The target is a putative AraC family transcriptional regulator from Enterobacterales, possibly a single domain of the full protein. Its site is a mostly helical surface with adjoining loops, where aromatic and aliphatic side chains lie among charged and polar ones.

Target sequence: MNNQSTFCSELINWIENNINERLHLDDIALKSGYSKWHLQRLFKNNTGISLGLFIKRRKLEFAYNDILTKKDTITEIALNYGFESLQGFTRAFTRRYQFPPSDIRKNRLRE

Starting binder, a 78-residue minibinder: QRRHYAGPLREAAHEFSLLYFLFRFYARHGELPALERAVRDLAALLRRHPIFREEFEEKSRRDRIPPDAVEAVREAVA

Predicted complex (target, then binder):
């Protein structure tokens, strides 16, 4: 595994351990010594998807689990993972999971 | 909820986490210029926020960071 592939694997792990923090792409790039452009290209070349899309998908996965397991409102969960609005969160969530967050929460109550 | 609402300390802890990750990566795999940058950035944070110095020492032992890289950070903090 080359140094760029190793960096991406370790960056993924770091992102997952910090997923409920604000993850600023500009800051990660600056501190890593890459331009934002180079960081995104490096990540896409090694993983097949852009860094931004990866982060969004992981945030949605963690939000899905929170919807099932926590009492927080859908709005609070969306804001916790850095989505700017409930509307934007709901659109992204529904695109990924085929159902809005409220439906997922409602279904857990049947169990 | 695990979110911190205390502003500056939470942001500093997040910055420490990122700088430590980069320091660790470059200490193990990086070229000297990348490691020197990581050492400078991490040391600057440790000067601004001394509360992370003990955590730096603990994580460095845990991760078995090469001793010369750890010493470089210590010297830069001093």
């Amino acid at each position: 595994m080359n140094n760029q592939s190793t960096f991406c694997s370790e960056l993924i792990n770091w992102i997952e351990n910090n997923i409920n923090e604000r993850l600023h792409l500009d800051d990660i790039a600056l501190k890593s010594g890459y331009s934002k452009w180079h960081l995104q290209r490096l990540f896409k070349n090694n993983t097949g998807i852009s860094l931004g899309l990866f982060i969004k998908r992981r945030k949605l996965e963690f939000a899905y689990n929170d919807i099932l397991t926590k009492k927080d409102t859908i709005t609070e969960i969306a804001l916790n993972y850095g989505f700017e609005s409930l509307q934007g969160f709901t659109r992204a969530f529904t695109r990924r999971y085929q159902f809005p967050p409220s439906d997922i929460r409602k279904n857990r109550l049947r169990e | 909820q695990r979110r911190h609402y205390a502003g500056p300390l939470r942001e500093a802890a997040h910055e420490f986490s990122l700088l430590y990750f980069l320091f660790r990566f470059y200490a193990r795999h990086g070229e000297l210029p990348a490691l020197e940058r990581a050492v400078r950035d991490l040391a600057a944070l440790l000067r601004r926020h001394p509360i992370f110095r003990e955590e730096f020492e603990e994580k460095s032992r845990r991760d078995r960071i090469p001793p010369d890289a750890v010493e470089a950070v210590r010297e830069a903090v001093a």

All structures and effects here come from prediction rather than measurement, so real binding may differ.

The binder lays its first helix across the site. Its H14, S17, L18 and F21 surround the target's W14, its L22 and F25 rest on the target's F7, and its R10 forms a salt bridge with the target's E21. Mutations always refer to the binder. Each candidate is made from and compared with the template, the best design so far.

The first candidate combines S17R and F21Y, and computed binding goes down sharply. In the template, S17 hydrogen-bonds to the target's W14, while F21 lies against the target's F7, E10, L11 and W14. The mutant cannot be placed reliably. A long arginine or an added hydroxyl could crowd this patch, but their effects cannot be separated.

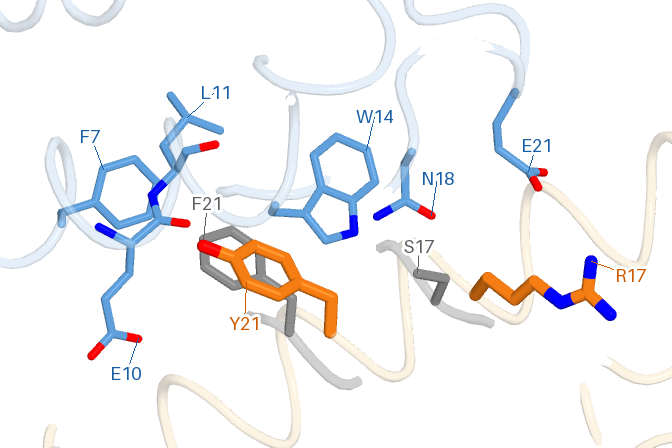
S17R and F21Y near the target's F7, E10, L11 and W14, with old side chains gray, new ones orange and target residues blue. These views use one predicted model apiece and draw its polar contacts as dashes; the description keeps to bonds found in a majority of the models.

With S17W alone, computed binding also goes far down. Serine's hydrogen bonding to the target's W14 gives way to an uncertain binding mode. The likely reading is that a bulky indole does not fit where a small hydroxyl sits.

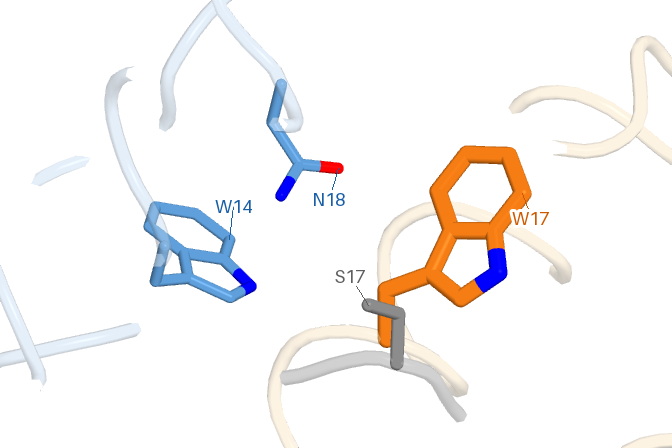
S17W beside the target's W14 and N18.

Pairing S17V with R37H sends computed binding steeply down, and no dependable complex emerges. Valine is fairly small, but it is branched and lacks serine's hydroxyl. R37, on the second helix, only grazes the target's K31 and G33, so position 17 is the likelier cause, though this is not isolated.

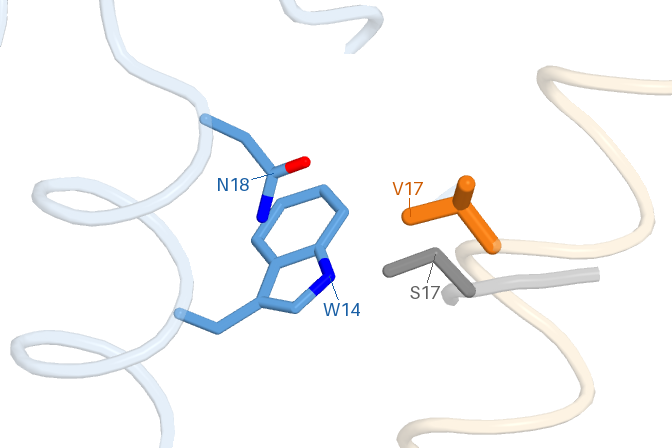
S17V with the target's W14 and N18.

L22W and F25P together bring computed binding down by a wide margin. The template's L22 nestles against the target's F7, K31 and S32, and its F25 covers the target's T6 and F7. The mutant's placement is unresolved. Tryptophan may be too large, while proline removes an aromatic surface and tends to disrupt helices.

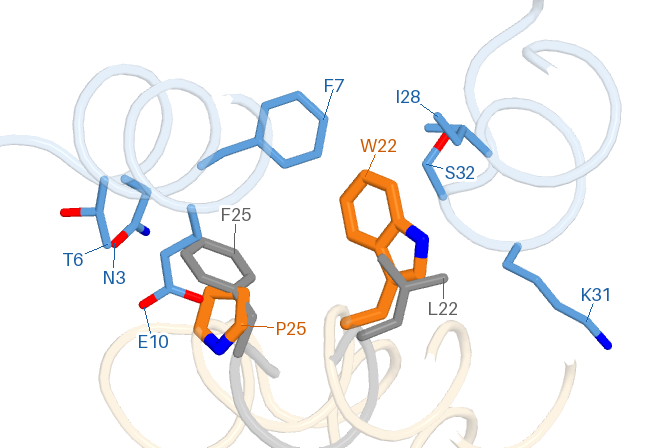
L22W and F25P around the target's T6, F7, K31 and S32.

For R3Y with L18M, computed binding goes down. Position 3, in a loop, stays clear of the target, and methionine meets the same target residues as leucine: W14, D27, I28 and K31. Nearby, the target's K31 loses contact with the binder's E15 and gains a salt bridge with its D41. These shifts offer no clear explanation.

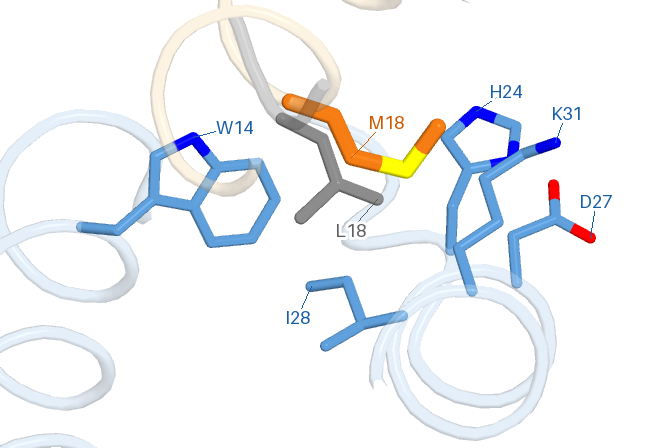
L18M among the target's W14, D27, I28 and K31.

H14W with S60D leaves computed binding about level. Histidine touches the target's W14 and E21 and hydrogen-bonds to the backbone of its R22. Tryptophan spreads over the target's W14, N20, R22, L23 and D27, hydrogen-bonding to N20. However, the binder's H29 lets go of the target's N3 and T6, which may offset the wider coverage. Position 60 is off the interface, and the template stays unchanged.

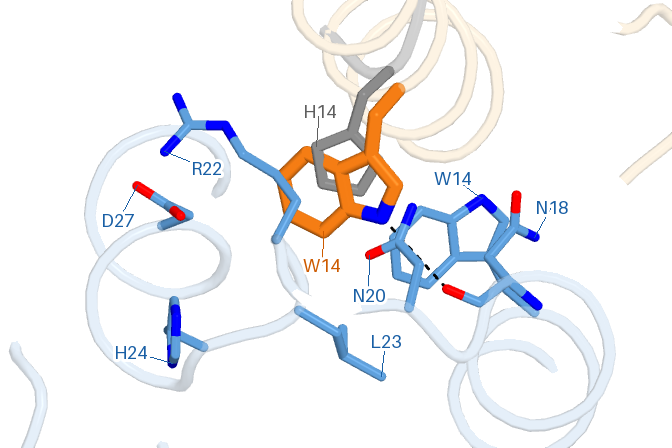
H14W near the target's W14, N20, R22, L23 and D27.

The next candidate carries R3Q and F25Y, and its computed binding goes down. Tyrosine keeps phenylalanine's contacts with the target's T6 and F7 and adds a hydrogen bond to the backbone of the target's N3. Meanwhile the binder's H29 loses its own bond to N3, so the hydroxyl may merely trade one interaction for another. Position 3 again makes no lasting contact, but a contribution from it cannot be excluded.

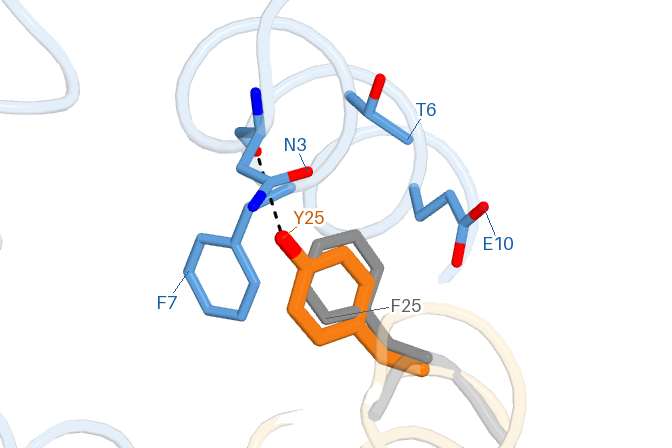
F25Y with the target's N3, T6 and F7.

With R2K and I51V, computed binding goes up. Neither the loop position 2 nor position 51 in the third helix touches the target consistently, before or after, and the binder's H29 slips off the target's T6. The contacts do not account for the gain. Both mutations enter the template.

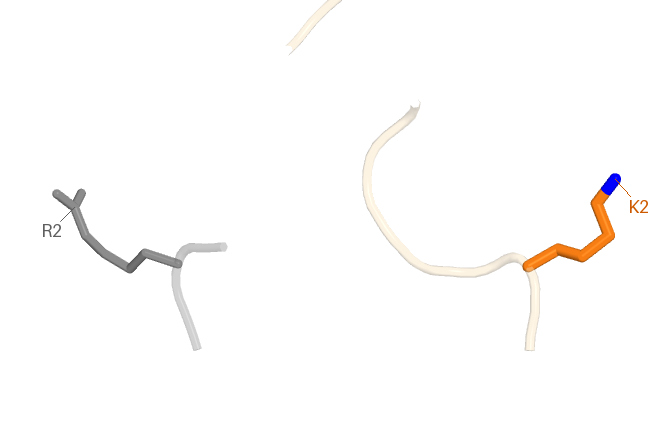
R2K, with the old binder overlaid on the new pose and no target residue close enough to draw.

S17W returns alongside G30L, and computed binding goes a long way down. In this template, S17 hydrogen-bonds to the target's W14 and N18, while the loop residue G30 is free of the target. The mutant has no trustworthy pose, and the earlier result for S17W alone suggests that the tryptophan is enough to explain it.

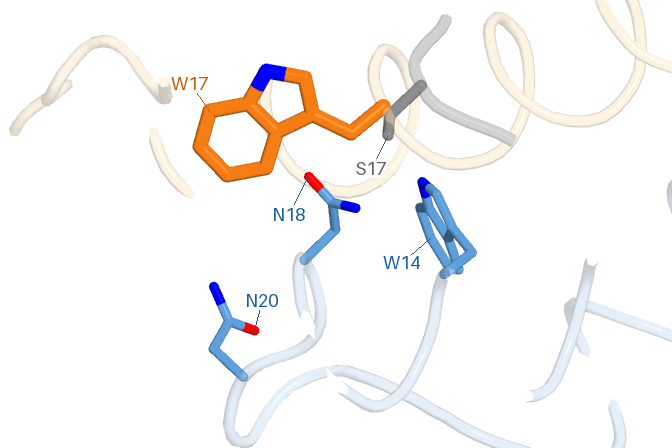
S17W next to the target's W14, N18 and N20.

H14L on its own moves computed binding up. Histidine's hydrogen bond to the backbone of the target's R22 disappears, and leucine settles against the target's W14, N18, E21 and L23. A compact nonpolar side chain apparently suits the space by W14 and L23 well enough to outweigh the lost bond. Elsewhere, the binder's F25 reaches the target's N3 and its L18 leaves the target's D27. The template takes on H14L.

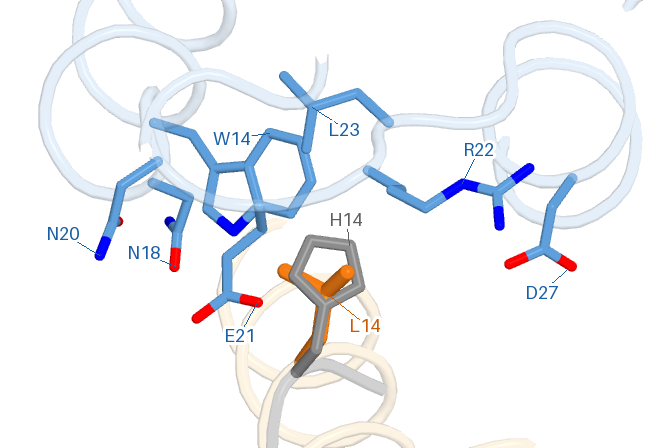
H14L amid the target's W14, N18, E21, R22 and L23.

Changing that residue again, L14Y takes computed binding down. Tyrosine still meets the target's W14, E21 and L23 but misses its N18. A flat ring probably matches this space less well than leucine does.

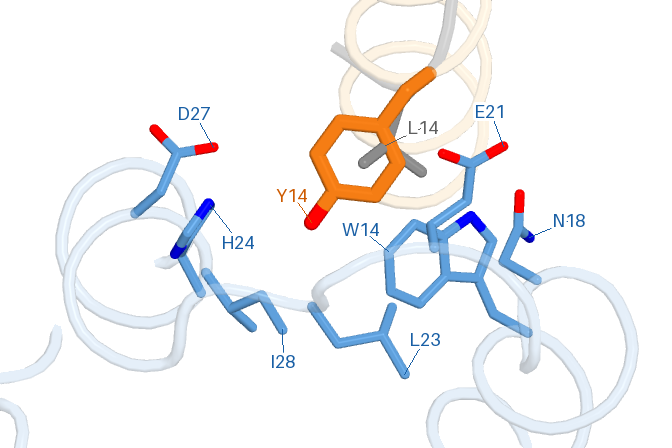
L14Y by the target's W14, N18, E21 and L23.

Under L14I and F21L, computed binding goes down heavily, leaving no reliable structure to inspect. Both original residues lean on the target's W14. Isoleucine branches closer to the backbone than leucine, and leucine has less reach than phenylalanine, so either mutation could spoil the fit despite staying hydrophobic.

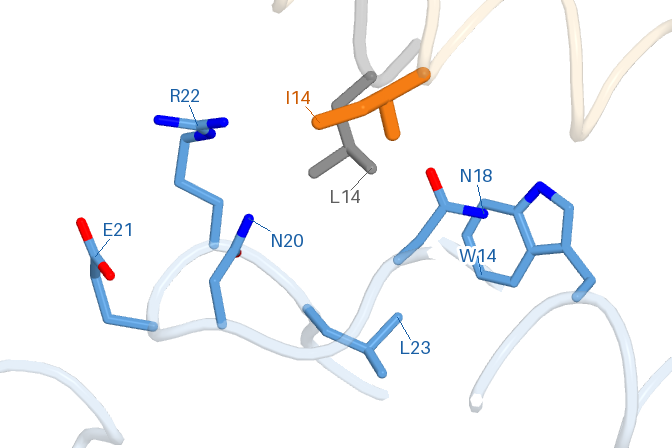
L14I with the target's W14, N18, E21 and L23.

L18F plus Y26S leaves computed binding essentially unchanged. Phenylalanine takes over leucine's contacts with the target's W14, I28 and K31, while serine gives up tyrosine's hydrogen bond to the backbone of the target's S32. Contacts around the target's N3 also rearrange. Both mutations may be tolerated, or their effects may cancel, and neither is kept.

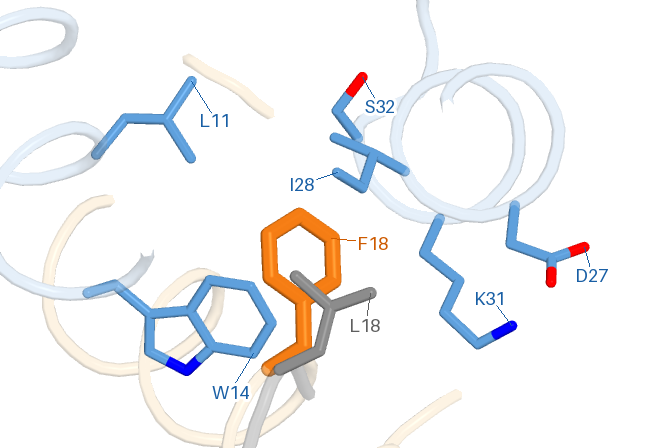
L18F against the target's W14, I28 and K31.

After K2A and D41N, computed binding again holds about steady. In the current template, K2 hydrogen-bonds to the target's N18, whereas alanine touches the target's E21 instead. Position 41 goes from no regular contact to brushing the target's K31, which loses contact with the binder's E15. These exchanges look peripheral, and the template stands.

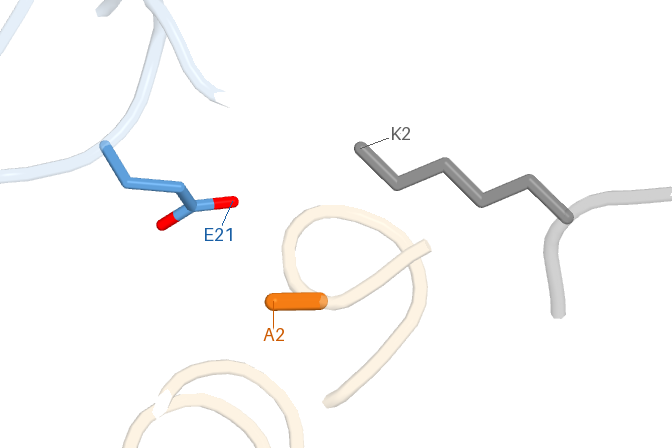
K2A near the target's E21, with the old binder overlaid on the new pose.

Combining L19A and H29R pushes computed binding down. Alanine still touches the target's K31, though with a smaller side chain. Arginine forms a salt bridge with the target's E10 but abandons histidine's contacts with the target's N3 and T6. The binder's E15 also leaves K31, and its F25 leaves N3. The new charge pair seemingly fails to repay these losses, although neither mutation is tested alone.

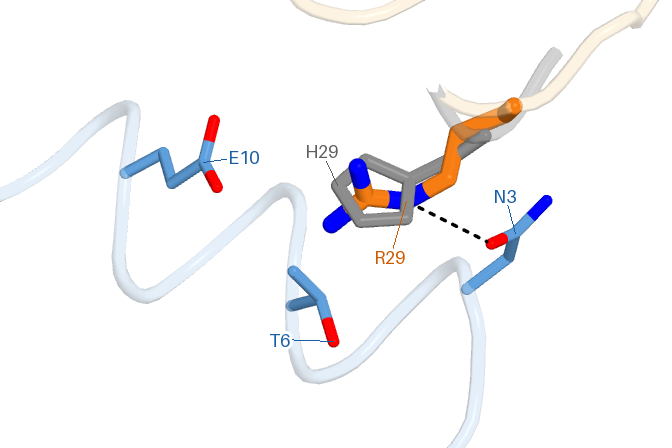
H29R with the target's N3, T6 and E10.

F21M with R37K sends computed binding up. Methionine keeps phenylalanine's contacts with the target's E10, L11 and W14, but no longer touches its F7. Where arginine only skims the target's K31, S32 and G33, lysine hydrogen-bonds to the backbone of the target's L30. The binder's R24 also gains a salt bridge with the target's E10, while S17 loses its backbone bond to the target's W14 but keeps the side-chain one. Methionine's flexibility and the new polar links could each help. Both mutations are carried forward.

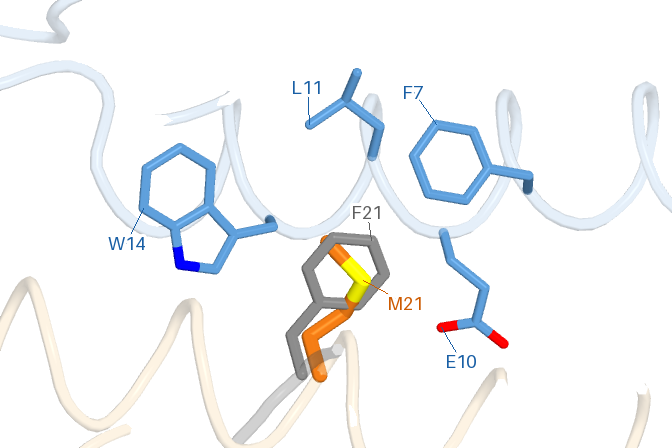
F21M beside the target's F7, E10, L11 and W14.

This candidate is the best overall. It differs from the start by R2K, H14L, F21M, R37K and I51V, its predicted interface is confident, and its computed binding is far higher.

Final binder: QKRHYAGPLREAALEFSLLYMLFRFYARHGELPALEKAVRDLAALLRRHPVFREEFEEKSRRDRIPPDAVEAVREAVA

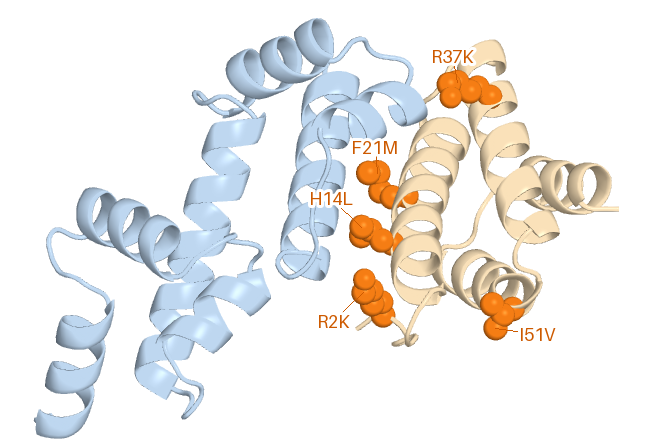
The final complex, with the target pale blue, the binder pale orange and side chains that differ from the start as orange spheres.

For this target, the predictions favor a helix fitted closely around its W14. On the binder, that means leucine at 14, a small hydrogen-bonding serine at 17, a hydrophobic leucine or possibly phenylalanine at 18, and methionine or phenylalanine at 21. Further along, the favored design keeps L22 and F25 on the target's F7, and H29 on the target's N3 and T6. Polar links line the edges: the binder's R10, E15 and R24 pair with the target's E21, K31 and E10 respectively, and its K37 bonds to the backbone of the target's L30.

The predictions argue most clearly against bulk at binder position 17, and also against tyrosine in place of leucine at 14. Valine at 17, isoleucine at 14, tyrosine or leucine at 21, tryptophan at 22 and proline at 25 all accompany large computed losses, but only in paired mutations, so each is a caution rather than a rule. An added hydrogen bond or salt bridge offers no assured gain in predicted binding when existing contacts are lost along the way.